# Fitting a nanobody to a flavodoxin domain

A tryptophan on a β-strand, with proline-rich loop residues and the end of a helix nearby, marks this site on a flavodoxin domain-containing protein from Actinomycetes. The binder is a nanobody. Every structure and effect described here is predicted, and none comes from a binding measurement.

Target sequence: MRVLICTAGRHGATDTLGQEMARVFEHDGVDVDIRVPESVIRVDGYDALIIGSAVYSDRWLPAAKALVDRVSRSPHPPVWLFSCGPLHSSDRPVNVTSDAAHAAEQLHCVAHRTFPGKLDPEGLSAGERQIFDNSGAVAGDFRDWVGVCDWAREILACLTAGTPGS

Starting nanobody: QVQLVESGGGLVRPGGSLRLSCAASGSISRIIFSGWYRQAPGKQRELVARILANGIPNYADSVKGRFTISRDNAKNAVYLQMNSLKPEDTAVYYCNALITRRRSEQYWGQGTQVTVSS

Predicted starting complex, target first:
Amino acid sequence: MRVLICTAGRHGATDTLGQEMARVFEHDGVDVDIRVPESVIRVDGYDALIIGSAVYSDRWLPAAKALVDRVSRSPHPPVWLFSCGPLHSSDRPVNVTSDAAHAAEQLHCVAHRTFPGKLDPEGLSAGERQIFDNSGAVAGDFRDWVGVCDWAREILACLTAGTPGS
Amino acid sequence: QVQLVESGGGLVRPGGSLRLSCAASGSISRIIFSGWYRQAPGKQRELVARILANGIPNYADSVKGRFTISRDNAKNAVYLQMNSLKPEDTAVYYCNALITRRRSEQYWGQGTQVTVSS
Repeated sequence: MRVLICTAGRHGATDTLGQEMARVFEHDGVDVDIRVPESVIRVDGYDALIIGSAVYSDRWLPAAKALVDRVSRSPHPPVWLFSCGPLHSSDRPVNVTSDAAHAAEQLHCVAHRTFPGKLDPEGLSAGERQIFDNSGAVAGDFRDWVGVCDWAREILACLTAGTPGS
Repeated sequence: QVQLVESGGGLVRPGGSLRLSCAASGSISRIIFSGWYRQAPGKQRELVARILANGIPNYADSVKGRFTISRDNAKNAVYLQMNSLKPEDTAVYYCNALITRRRSEQYWGQGTQVTVSS
């Protein structure tokens, strides 16, 4: 079984979520490729596809949206989608961005999840820092490693239906 | 050799129903997923419906609420119940599956014609 994970991010948090999913899959003997969206032209030869994007200003990154468009033009394996961010307090619901909803429709995705990310103000550009300062967002590392691992196991269960012959 | 064999295509009037069947023959350890693609003349092949190993279905938006995918694991078969058929559903329908033997490989049927016309 071969799984492709494609992540688009600016500051690494999204990529680390993809890496953690890969670690879970590889522990169970699944072959995983992790690639930047720009490098992926065709997806034949994969049994499953996971596409993740960071969210900035309620939008997916352009590279992730371009990958969705390319993949949607031909037969493709089953697709899972995830969004990394926006950061949120535990007392607010997390809404699906319009880009994520559109990607889900284009690819007929199996599921979409939103995971909290990491926001380090020292890693932001001047323009990004100004948006952060004005937004009321809270700096920190909010990555839900248990949630990411559990979701990766749910994906694997979809592909294996439990142990053969057990 | 694994083969996918489709049946159940044909001619039907708008608003009618058809049920497609696909059976996998040969030595099979596991079906990871199975489903249906379709291709109309001059168009690219598109997903219609897919069912995963755990029984979760996945539909194209254009068929949601009209088509139902199901499977019979004992027979290694997948079915597509097509209701409220429209002229736009006219296409060759292809069975597709990811099947494990020594390794996981994708298989395609030869296709079955569905024609919806008044």

Numbering runs sequentially along each chain, without an antibody scheme. Swaps are always in the nanobody, and each candidate is made from and compared with the baseline, the best design so far.

## 1. R50Y+N58S

This pair of CDR2 swaps brings a large predicted loss. In the baseline, R50 hydrogen-bonds to the backbone of target H76 and rests against target P78, while N58 lies against target H108 and bonds to its backbone. The candidate has no reliable placement on the target. Both hydrogen-bonding side chains change together, so neither can be blamed from this result alone.

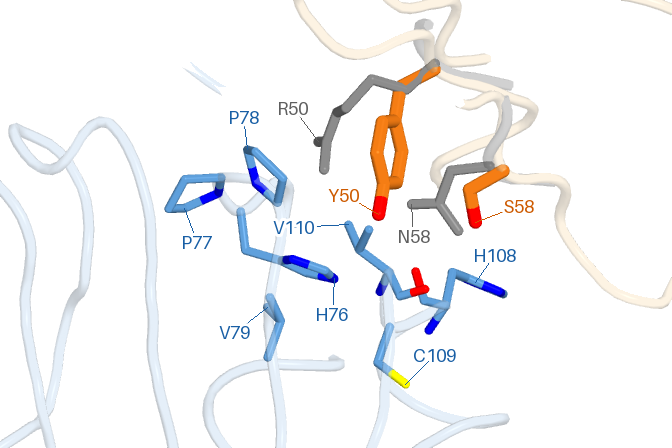
R50Y+N58S overlaid on the baseline pose near target H76, P78 and H108, with old side chains gray, new ones orange and target residues blue. Only one of the repeated predictions is pictured each time, with dashes for its possible hydrogen bonds; the text follows the consensus of the predictions, so the two can differ.

## 2. A53G

A53G is predicted to impair binding. In CDR2, A53 touches target A161 and makes a backbone-to-backbone hydrogen bond with target C158. Glycine could still form that bond, yet the pose becomes uncertain. Removing the methyl group probably costs packing and loosens the loop.

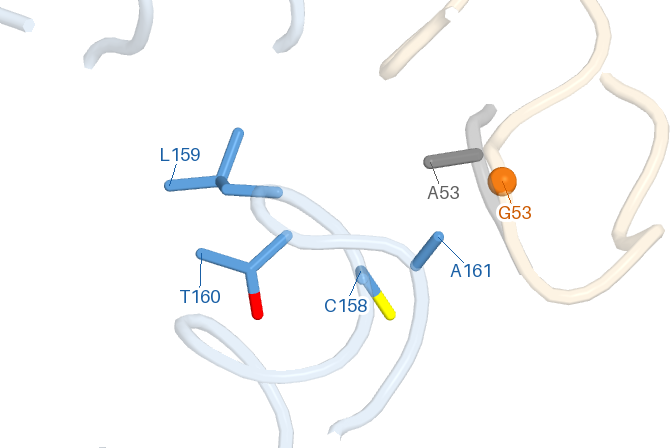
A53G beside target C158, L159, T160 and A161.

## 3. S104V

Predicted affinity falls sharply with S104V. This CDR3 serine only grazes target M1 and D47, but with valine the model finds no dependable pose. Such light contacts explain little, though a branched, nonpolar group may sit poorly beside the aspartate.

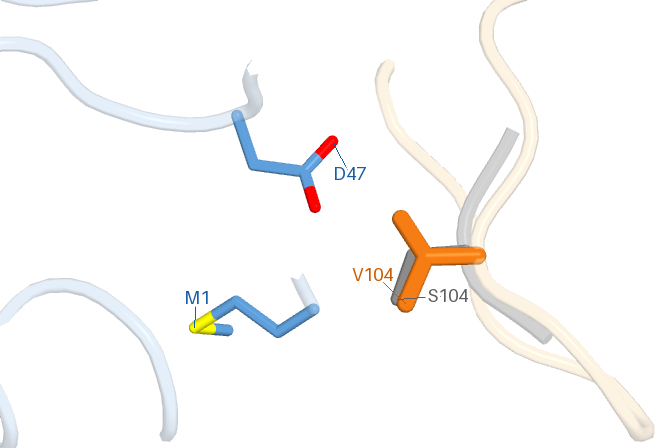
S104V overlaid on the baseline pose near target M1 and D47.

## 4. R30M+S104N

With R30M+S104N, the nanobody is much less likely to bind, by the model. CDR1 gives up the charged R30, which leans on target P164, and CDR3 takes a larger polar group near target M1 and D47. No clear binding mode emerges, and the two effects cannot be separated.

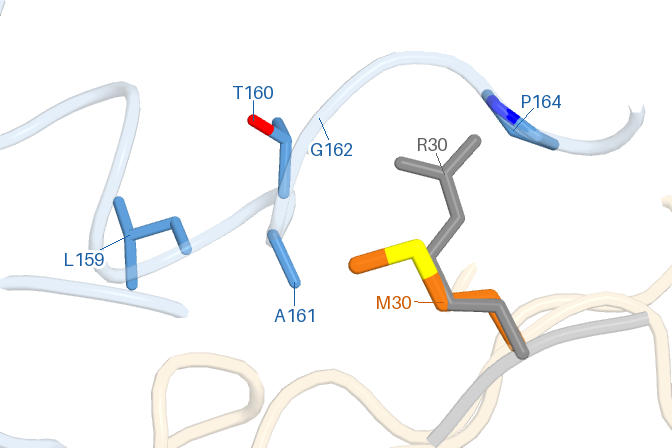
R30M overlaid on the baseline pose near target L159 to G162 and P164.

## 5. R30N

R30N is predicted to be harmless, with no real gain. Asparagine contacts target T163 where arginine met P164. In CDR2, A53 picks up target L159 and N54 picks up target A157. Position 30 apparently needs neither arginine's length nor its charge here. The starting design remains the baseline.

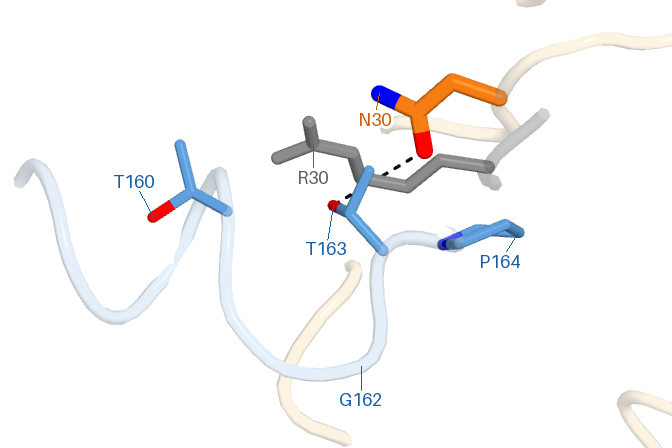
R30N near target T160, G162, T163 and P164.

## 6. N58L+S104H

The combination N58L+S104H is predicted to be very harmful. Leucine in CDR2 lacks the amide with which N58 can bond to the backbone of target H108, and histidine in CDR3 brings a ring near target M1 and D47. Either might explain why the complex no longer settles into a credible arrangement.

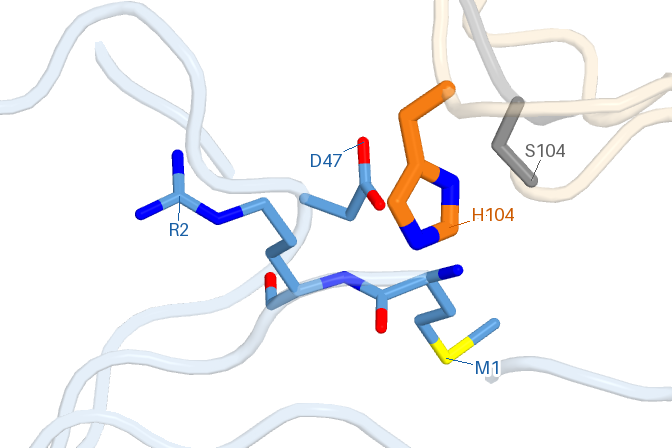
S104H overlaid on the baseline pose near target M1, R2 and D47.

## 7. A53M

A53M gives a large predicted loss. Alanine holds this part of CDR2 close to target C158 and A161, whereas methionine leaves the pose unresolved. Taken with the glycine result, this suggests a snug space that suits a methyl group but not a long side chain.

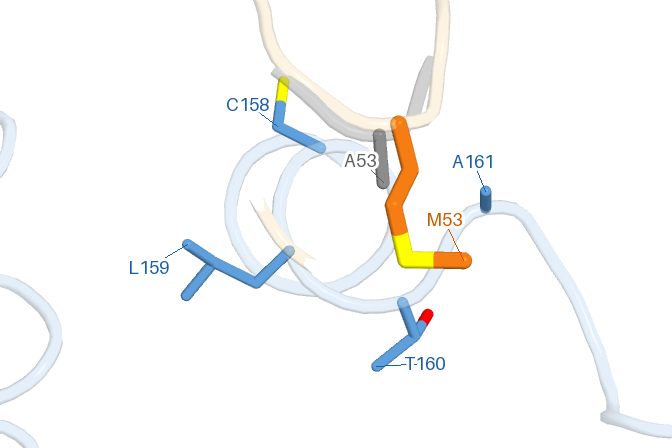
A53M overlaid on the baseline pose near target C158 to A161.

## 8. N58S

On its own, N58S is predicted to impair binding severely, and no trustworthy pose remains. Serine can form hydrogen bonds, but is probably too short to reach the backbone of target H108 as asparagine does. This swap would be enough to account for candidate 1, leaving the effect of R50Y open.

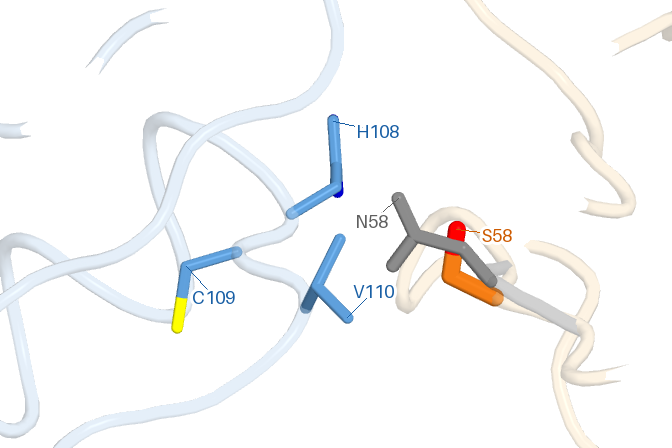
N58S overlaid on the baseline pose near target H108, C109 and V110.

## 9. R30E+I32L

Predicted affinity falls steeply for R30E+I32L, both in CDR1. Glutamate reverses the charge beside target P164, while leucine moves the branch point of a side chain nestled against target M1 and L159. The model cannot place this candidate with confidence, so charge and shape both remain possible causes.

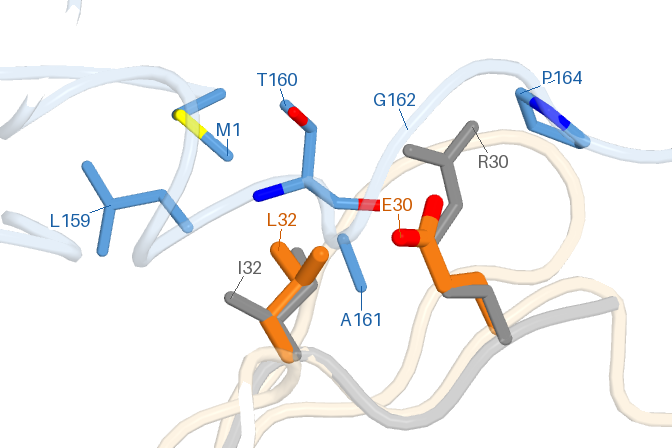
R30E+I32L overlaid on the baseline pose near target M1, L159 and P164.

## 10. L52S

L52S is predicted to be very harmful. From CDR2, L52 fills a hydrophobic patch formed by target P78, W80, V110 and C158. With serine there is no well-defined complex, probably because a small polar group leaves that patch poorly covered.

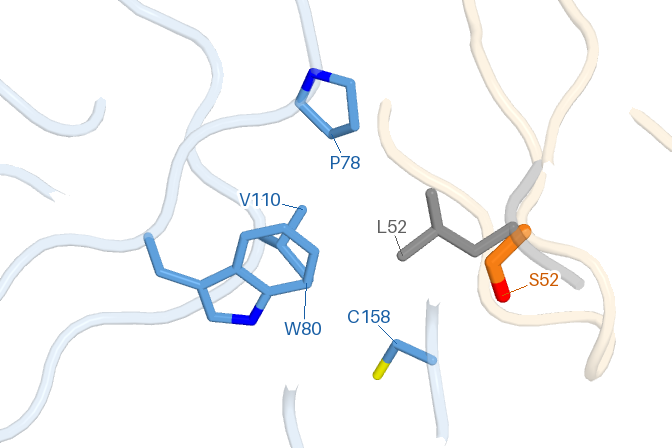
L52S overlaid on the baseline pose near target P78, W80, V110 and C158.

## 11. S34M+R50Y

S34M+R50Y is predicted to improve binding, and becomes the baseline. Where R50 engaged target H76 and P78, Y50 hydrogen-bonds to the backbone of target H108 and lies against V110. Tyrosine suits that spot, offering a ring for the valine and a hydroxyl for the backbone. Position 34, in CDR1, has no lasting target contact before or after.

The pose shifts: nanobody R30 meets target M1, I32 meets P78 and L98 meets P77, while framework Y37 leaves target P75. Methionine could be acting indirectly, so the credit belongs to the pair.

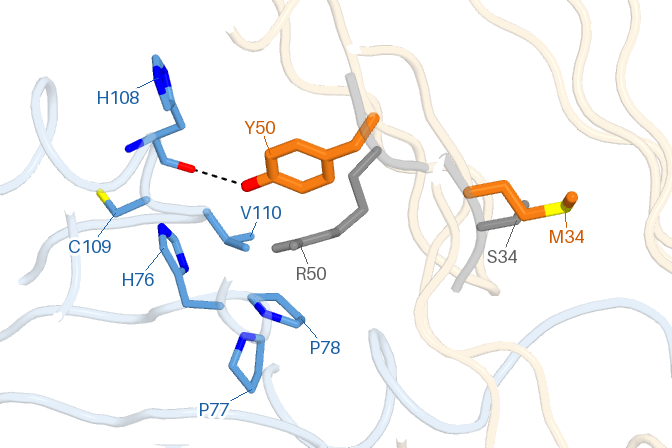
S34M+R50Y, with target H76 to P78 and H108 to V110.

## 12. F33M

The nanobody is more likely to bind with F33M, by the model, and the swap is carried forward. Both side chains at this CDR1 position rest against target P78. Nanobody Y37 regains target P75, but L52 loses target C158, and Q106 in CDR3 loses both its contact with P75 and its bond to the H76 backbone. Flexible methionine may fit the proline more easily than a rigid ring, although the contacts do not clearly explain the gain.

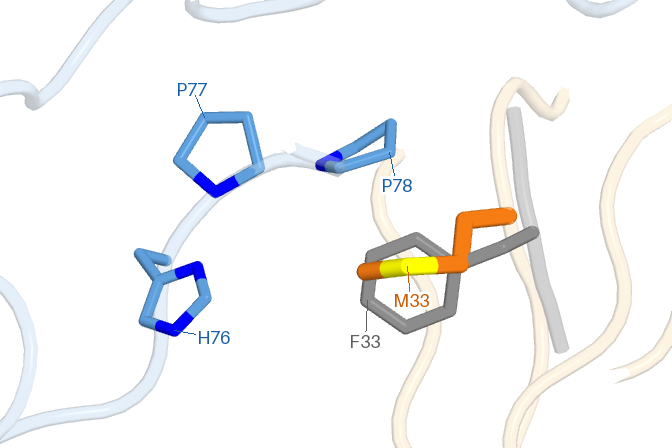
F33M beside target H76, P77 and P78.

## 13. N58S+S104A

N58S+S104A brings a predicted loss, so the baseline stands. N58 in CDR2 now bonds to the backbones of target H108 and C109, whereas S58 only brushes H108. S104 in CDR3 bonds to target D47 and, backbone to backbone, to G45, whereas A104 merely sits against G45, Y46 and D47. Nanobody Y50 also loses target V110. Missing hydrogen bonds are a plausible cause, but each swap's share is unknown.

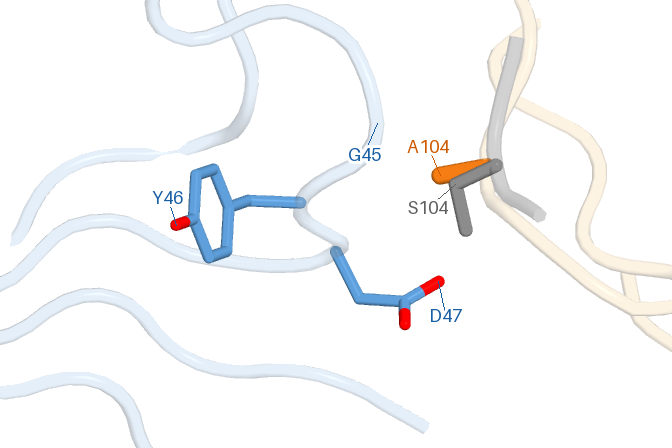
S104A beside target G45, Y46 and D47.

## 14. L52Q

Predicted affinity falls a long way with L52Q. The baseline leucine covers target P78, W80 and V110, while glutamine yields no convincing pose. Since glutamine is close to leucine in size, the likely problem is burying a polar amide against nonpolar surface.

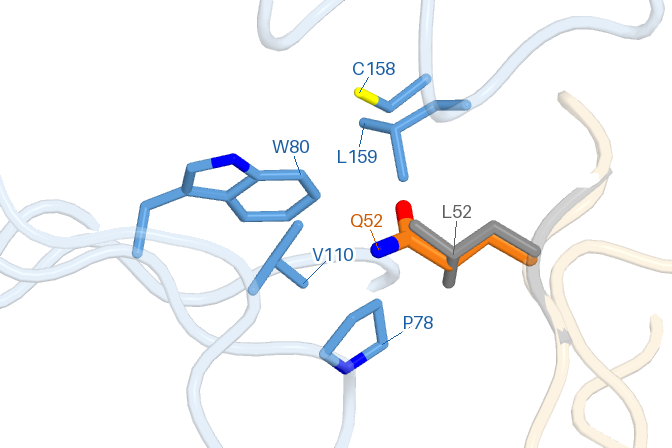
L52Q overlaid on the baseline pose near target P78, W80, V110, C158 and L159.

## 15. I56T

I56T is predicted to be helpful and joins the baseline. In CDR2, isoleucine skims target C158, and threonine lightly touches both C158 and V110. The clearer changes are among its neighbors: L52 regains target C158, A53 makes its backbone bond with C158, and N54 contacts target A157, although N58 no longer rests against target H108. The smaller side chain may let the loop settle closer to the helix end.

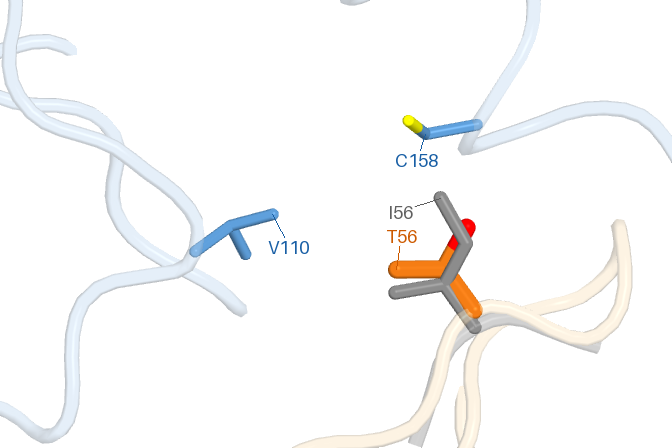
I56T near target V110 and C158.

## 16. L52K

L52K produces a large predicted loss, and the baseline is kept. In place of leucine's contacts with target P78, W80, V110 and C158, the model offers no reliable pose. Lysine has a hydrocarbon stem, but burying its charged tip is probably too costly. All three polar replacements point to a need for a hydrophobic residue here.

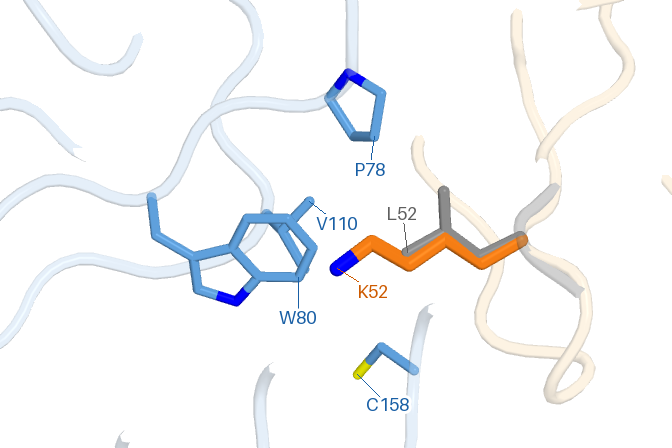
L52K overlaid on the baseline pose near target P78, W80, V110 and C158.

## What the target wants from a binder

The best design is candidate 15, carrying F33M+S34M+R50Y+I56T. It is predicted to bind far better than the start, with a confidently modelled interface.

Final nanobody: QVQLVESGGGLVRPGGSLRLSCAASGSISRIIMMGWYRQAPGKQRELVAYILANGTPNYADSVKGRFTISRDNAKNAVYLQMNSLKPEDTAVYYCNALITRRRSEQYWGQGTQVTVSS

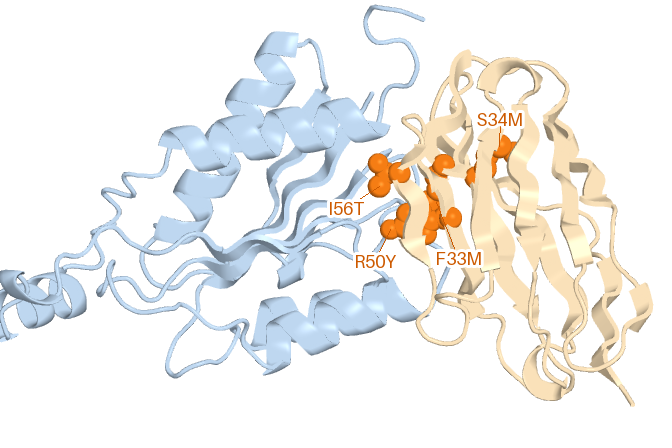
The whole final complex, with the target pale blue, the nanobody pale orange and side chains that differ from the start as orange spheres.

The predictions favor an interface centered on CDR2. Hydrophobic L52 covers target P78, W80, V110 and C158, and small A53 fits the helix end, where it and N54 form backbone bonds with target C158. Y50, introduced together with M34, and N58 bond to the backbone of target H108 and C109, respectively. At position 56, threonine is preferred to isoleucine.

Around this center, the model favors methionine over phenylalanine at position 33, against target P78, and retains a small hydrogen-bonding serine at 104, beside target D47. Nanobody L98, Q106 and W108 cover the target's P75 and P77, though these positions are untested. So is framework D61, which remains near the like-charged target E105.

The predictions argue against polar or charged residues at 52, glycine or bulk at 53, shortening N58 to serine, and valine at 104. The other replacements at 58 and 104 bring predicted losses too, but appear only in pairs, so the case against each is weaker.